The target was the putative bacterial N-acetyltransferase YjaB.

Target sequence: MNPISIRIASKNDANDIAGLVDRLLREIMEAIGINAFNSNAVAMTEQLMRSIPDQDHFILIAETEDKAIGFAALSPAFSLYAGGYFGLVTELFVAPGHRSAGVGKQLIEHCLTLAASKNWSQLEVTTPPLPQFDRTLKFYQSNGFAITGGRKLKCPTAPRKL

Starting minibinder sequence: SDDDSENLTEEEFEEQKARVKIAIEIVLNMGKPSLEVLKLINQVIRRLRRKGELEEAEEIQQQLDILKVYKTDEELDKVFN

Backbone model:
Amino acid sequence: MNPISIRIASKNDANDIAGLVDRLLREIMEAIGINAFNSNAVAMTEQLMRSIPDQDHFILIAETEDKAIGFAALSPAFSLYAGGYFGLVTELFVAPGHRSAGVGKQLIEHCLTLAASKNWSQLEVTTPPLPQFDRTLKFYQSNGFAITGGRKLKCPTAPRKL
Amino acid sequence: SDDDSENLTEEEFEEQKARVKIAIEIVLNMGKPSLEVLKLINQVIRRLRRKGELEEAEEIQQQLDILKVYKTDEELDKVFN
Repeated sequence: MNPISIRIASKNDANDIAGLVDRLLREIMEAIGINAFNSNAVAMTEQLMRSIPDQDHFILIAETEDKAIGFAALSPAFSLYAGGYFGLVTELFVAPGHRSAGVGKQLIEHCLTLAASKNWSQLEVTTPPLPQFDRTLKFYQSNGFAITGGRKLKCPTAPRKL
Repeated sequence: SDDDSENLTEEEFEEQKARVKIAIEIVLNMGKPSLEVLKLINQVIRRLRRKGELEEAEEIQQQLDILKVYKTDEELDKVFN
């Protein structure tokens, strides 16, 4: 097994990250048996990568033999009740051919190290409630995450007129 | 006429409903539903209403209404008209 390197991605990595996001979305659609998402994810991801804020928003990229094989997205959050900043792991993906090599564990360990260096109090992640993702839940639990509570509610922010 | 859920057994429908509910959770988080998923959600709602499961149908309808905000009126007309 060739060595795995993990680093903070730059805007030059946009195409590689977009490929991994496309793979992630295809895997989800296969798991649910429903074509749930639009097929333009690659172009949209490339555009979003070029607009990421410069501070405290990180994409970590995992590579072997100069090929991108995984990524994690980490964003800051702030809570008065939680005593300040904490981190949100908004995405974590490892290509299927590399999942037995500890790439996911290394990605999350880098996220934890980065959060500690920023004095963020904790990391949070949300997992889909799908049987195909039970391994992902167990993966996070084995890396020090605990299930908490709460309900996630969503409202679109489209412009409103008074 | 286009409602394939009418051809499903109760067991098949419960499986379809479970998969659609999972898809709803994911696309609510991502904000990018396809027209195909909106059609499937509506099929589940229609069958629930025909079965008299009105509270469950209304809960799913509220989720569908949220997802529709990501589509234009023209796109929605292709699916719902």

Every structure and binding outcome described here was predicted from a model of the interface, and none was measured.

The first mutant carried R19L, in the binder's first helix, and was predicted to be neutral. Arginine had only grazed target I32 and I34, and leucine did the same, so a more hydrophobic side chain apparently found little to bury there. The starting design remained the incumbent.

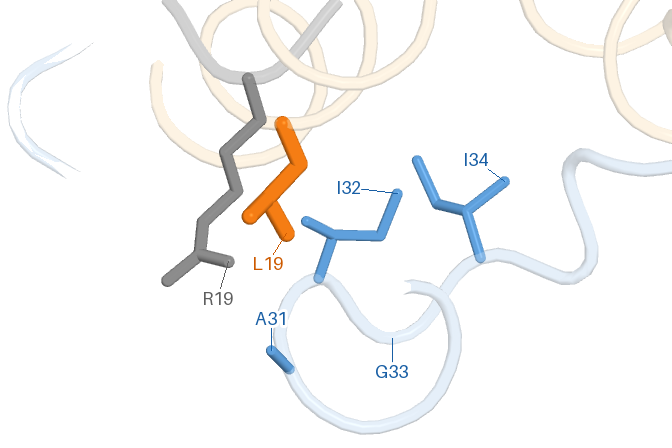
R19L beside target I32 and I34, with the old side chain in gray, the new one in orange and target residues in blue. In every panel, a dashed line is a polar contact in that particular model; a bond that most other predictions lack is treated as absent in the text.

With N29E in the first helix and T72S in a loop, the modelled interaction got stronger. Asparagine had scarcely reached target K152 and K154, whereas glutamate formed salt bridges with both and a backbone hydrogen bond to K154. Serine only brushed target K161, and binder K71 gained a hydrogen bond to target N38. Charge pairing was the likeliest explanation, although neither mutation was tested alone. Both were carried forward.

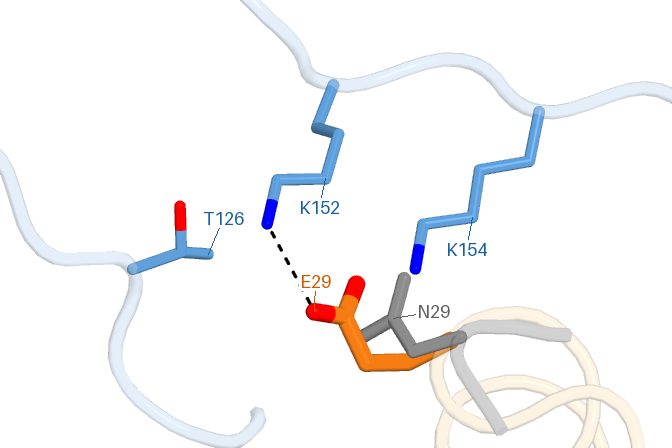
N29E with target T126, K152 and K154.

I22D, also in the first helix, left predicted binding about the same. Isoleucine had rested against target I32; aspartate kept that contact, touched target L130 and hydrogen-bonded to target Q132. The new bond may have offset the cost of placing a charge beside hydrophobic residues. The mutation was not kept.

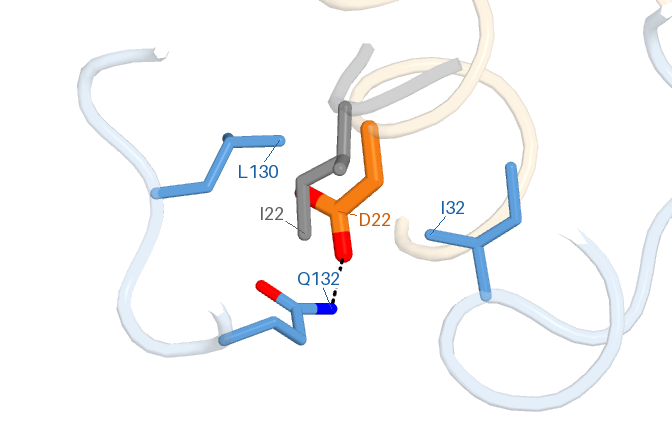
I22D with target I32, L130 and Q132.

Pairing R19I with E29W weakened the modelled interaction. Isoleucine lay against target I34, as arginine had. Tryptophan spread over target T126, T127, P128 and K152 and preserved the backbone hydrogen bond to target K154, but the salt bridges were gone. This suggested that a broad aromatic surface was a poor substitute for a negative charge beside the lysines, though R19I may have contributed. The incumbent stood.

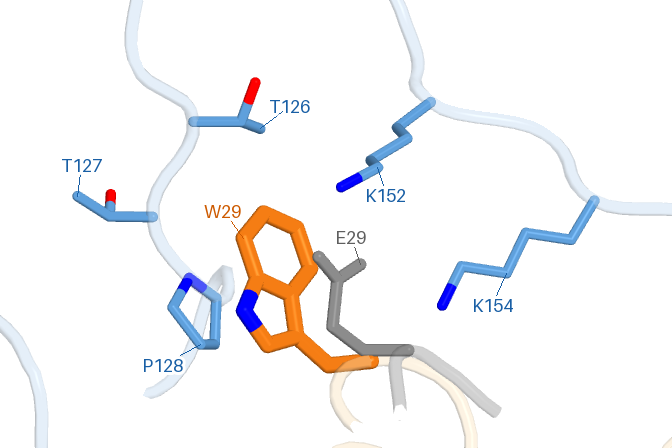
E29W with target T126, T127, P128, K152 and K154.

K32N, in the loop after the first helix, was predicted to be beneficial. Like lysine, asparagine contacted target M44, and its backbone also hydrogen-bonded to the backbone of target N38. Binder L28 gained a backbone hydrogen bond to target K154, while binder E29 lost its salt bridge to that lysine. Asparagine may have suited the shape of the loop better, and this mutant became the incumbent.

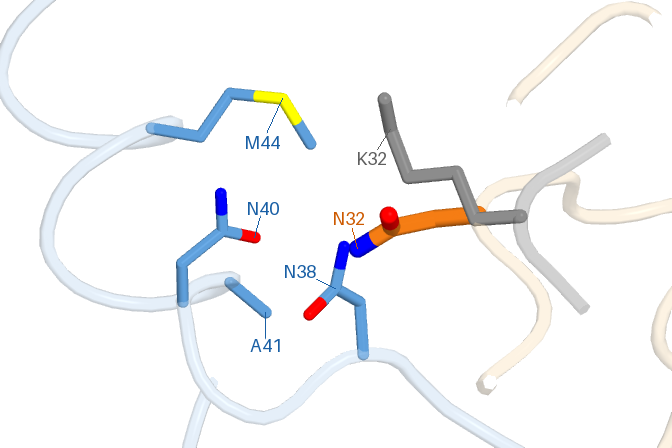
K32N with target N38, N40, A41 and M44.

V20Q, in the first helix, made the modelled interaction far weaker and was discarded. Valine had made only glancing contact with target I34, and the mutant could not be placed reliably on the target, so the contacts offered no explanation. Possibly the valine supported the binder's own fold in a way that polar glutamine could not.

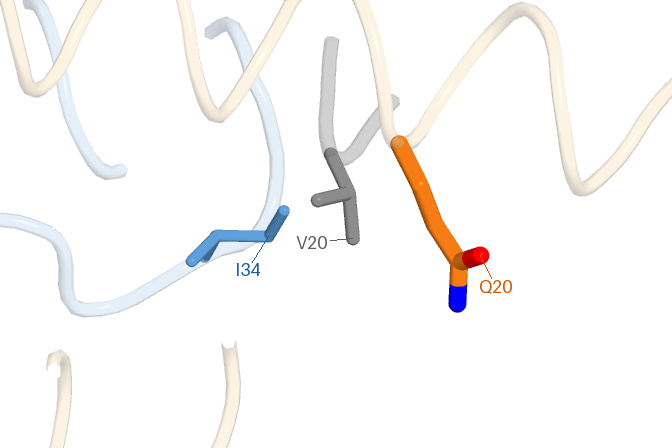
V20Q near target I34, with the mutant laid onto the earlier design's pose.

The loop mutation S34I was predicted to be strongly deleterious. Serine had hydrogen-bonded to the backbone of target N35, paired its own backbone with that of target A36, and nestled against target F37. Isoleucine lost these contacts and met target M29 instead, while binder I26 and V27 both parted from target F37. A small polar residue seemed necessary to fit so close to the target's loop, and serine was retained.

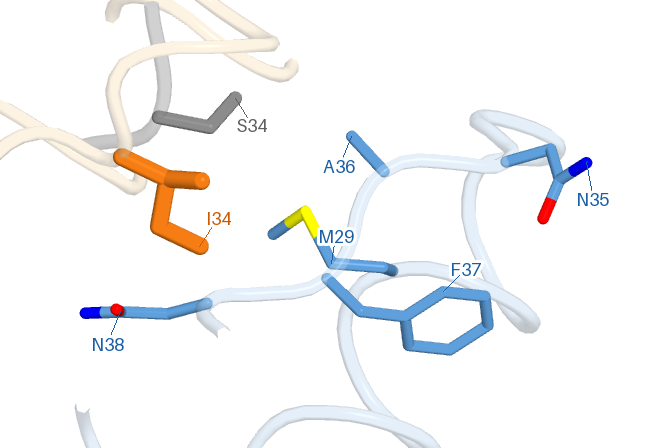
S34I with target M29 and the target loop from N35 to N38.

I22L in the first helix, together with K71H in a loop, strengthened the modelled interaction. Isoleucine had by now only skimmed target I32, whereas leucine settled against target I32 and P129. Histidine, like the lysine it replaced, hardly touched target N38, and binder N32 gained a hydrogen bond to target N40. This mutant could not separate the effects of the mutations, and both passed into the new incumbent.

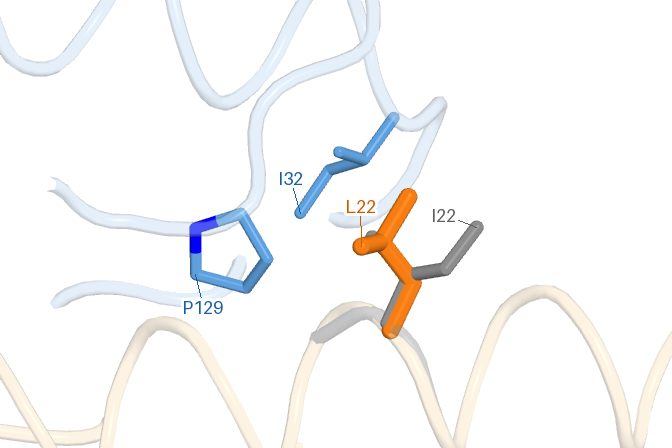
I22L with target I32 and P129.

The reversion L22I, with binder H71 left in place, was predicted to be neutral. Isoleucine gave up leucine's closer packing and sat loosely near target I32, L130 and Q132, while binder I26 picked up target F133. Leucine's packing alone was therefore unlikely to explain the preceding gain. Histidine may have contributed, though its contacts did not show how. The incumbent kept leucine.

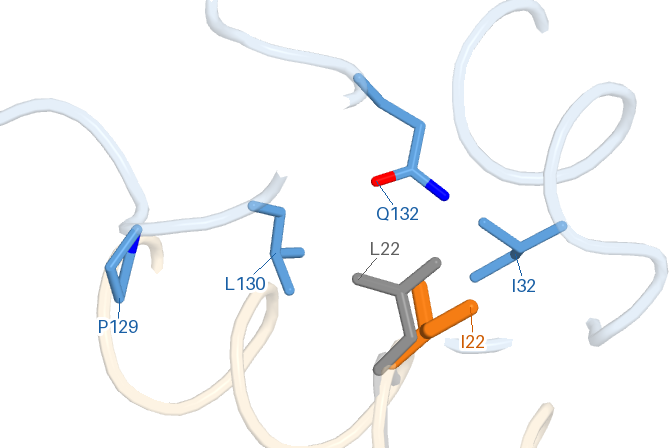
L22I with target I32, P129, L130 and Q132.

When V37W was introduced into the second helix, the modelled interaction got much weaker. Tryptophan touched target I34 and A36, just as valine had, but binder L22, I26 and V27 lost their contacts with target I32, F37 and A36, respectively. The bulky ring probably acted as a wedge, disturbing the seating of the first helix. Valine stayed.

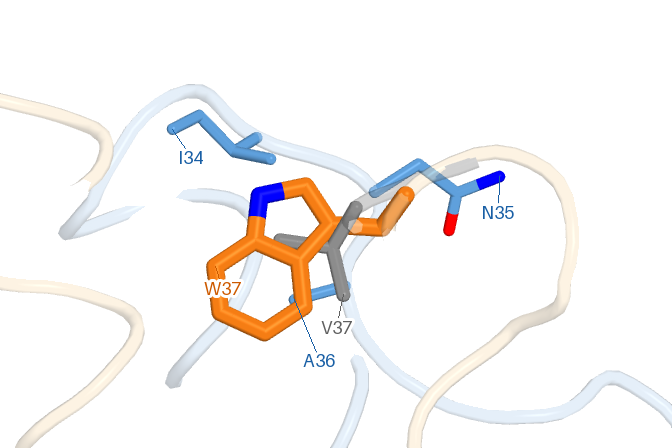
V37W with target I34, N35 and A36.

The mutant combining N32L in the loop with E36S in the second helix had a weaker modelled interaction. Leucine preserved the backbone pairing with target N38 and reached target M44, but lost asparagine's hydrogen bond to target N40. Glutamate had hydrogen-bonded to target N35, and serine bonded to that residue's backbone. Either change in polar contacts could have been responsible, and neither mutation was adopted.

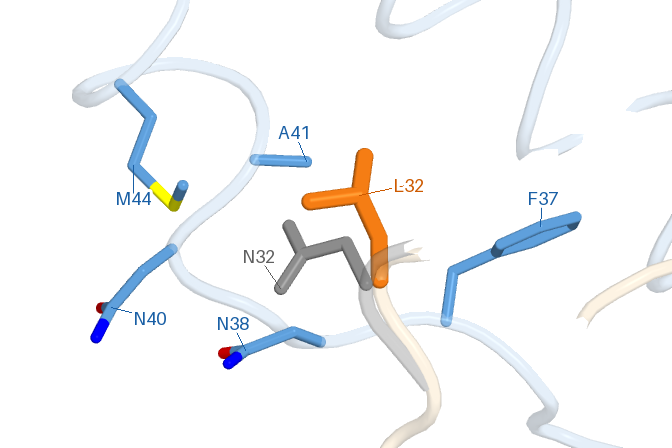
N32L with target F37, N38, N40, A41 and M44.

M30Q and L40K, in the first and second helices, were together predicted to be highly deleterious. Methionine had lain among target I28, F37 and P128, of which glutamine kept only F37. Lysine still met target I34, but brought a charge where leucine had offered only hydrocarbon. Both mutations put polar groups against nonpolar surface, so either might have caused the loss, and the incumbent was unchanged.

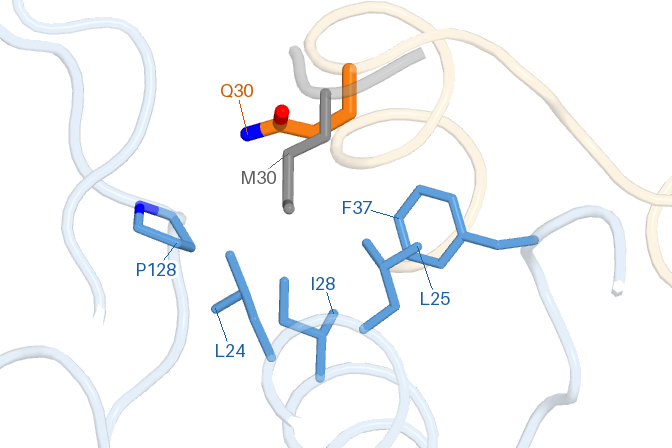
M30Q with target L24, L25, I28, F37 and P128.

M30G with N32V also made the modelled interaction far weaker. Glycine, lacking a side chain, gave up methionine's packing and only brushed target F37 and K154; it may also have destabilized the helix. Valine maintained the backbone pairing with target N38 but not the hydrogen bond to target N40. The result again suggested a need for hydrophobic bulk at binder position 30, without isolating it. The pair was set aside.

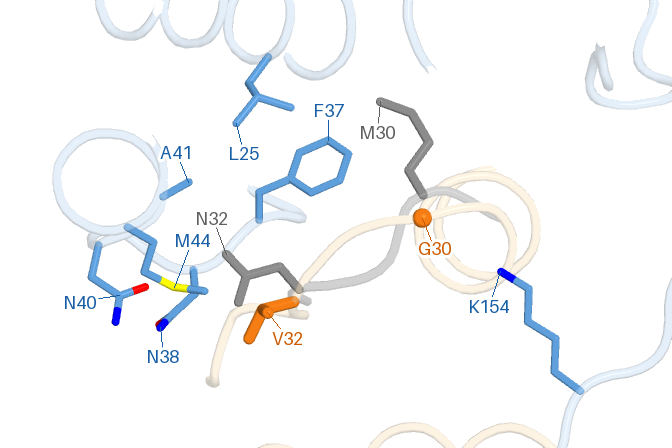
M30G and N32V with target residues including F37, N38, N40 and K154.

L28V, in the first helix, made little difference to predicted binding. Leucine and valine each hydrogen-bonded to target K154 through the binder's backbone, which plausibly explained why the swap of side chains was tolerated. The incumbent retained leucine.

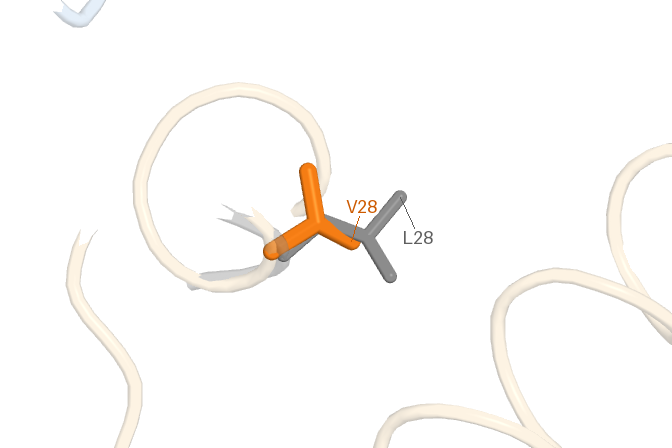
L28V, with no target residue close enough to be drawn.

For R19W combined with S34E, the prediction was strongly deleterious. The binder shifted on the target: tryptophan lay against target E27, I28 and A31, whereas arginine had contacted target I34. Glutamate lost serine's hydrogen bonds to target N35 and A36 and remained only in light contact with that loop. The resemblance to S34I pointed to the loss of serine, although tryptophan may have helped to displace the binder. Neither mutation was kept.

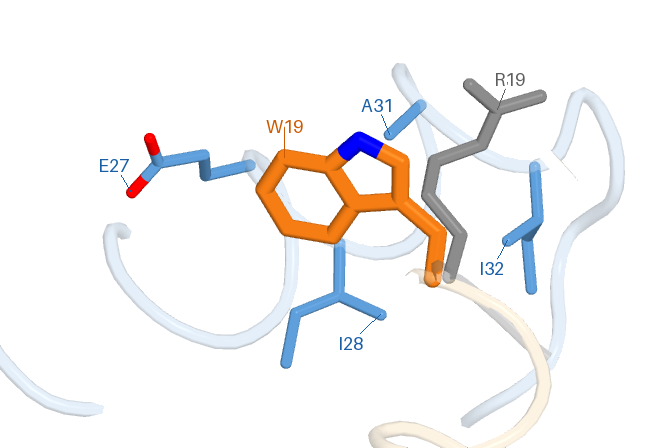
R19W with target E27, I28, A31 and I32, with the old binder laid onto the new pose.

The best design overall carried N29E, T72S, K32N, I22L and K71H. Its modelled interaction was far stronger than that of the starting design, and its interface was predicted with confidence.

Final sequence: SDDDSENLTEEEFEEQKARVKLAIEIVLEMGNPSLEVLKLINQVIRRLRRKGELEEAEEIQQQLDILKVYHSDEELDKVFN

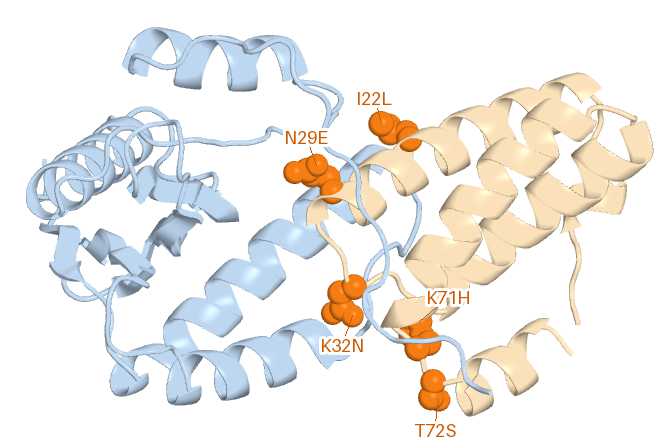
The final complex, with the target in pale blue, the binder in pale orange and the side chains that differ from the start as orange spheres.

Against YjaB, the predictions favored a hydrophobic binder face with polar contacts at its edges. Binder I26, V27 and M30 covered the patch around target I28 and F37, while binder V37 and L40 met target I34. Methionine appeared well suited to binder position 30, and a compact hydrophobic residue to position 37. At the edges, the favored binder residues were glutamate at 29, facing target K152; asparagine at 32, beside target N38 and N40; and serine at 34, against the backbone of target N35 and A36. Binder positions 22 and 28 tolerated the substitutions tried, and position 19 accepted leucine. The predictions argued against larger side chains at binder position 34, tryptophan at 37 and glutamine at 20. On the less certain evidence of paired mutations, they also disfavored removing the charge at 29, the hydrophobic bulk at 30 or the amide at 32, and adding a charge at 40.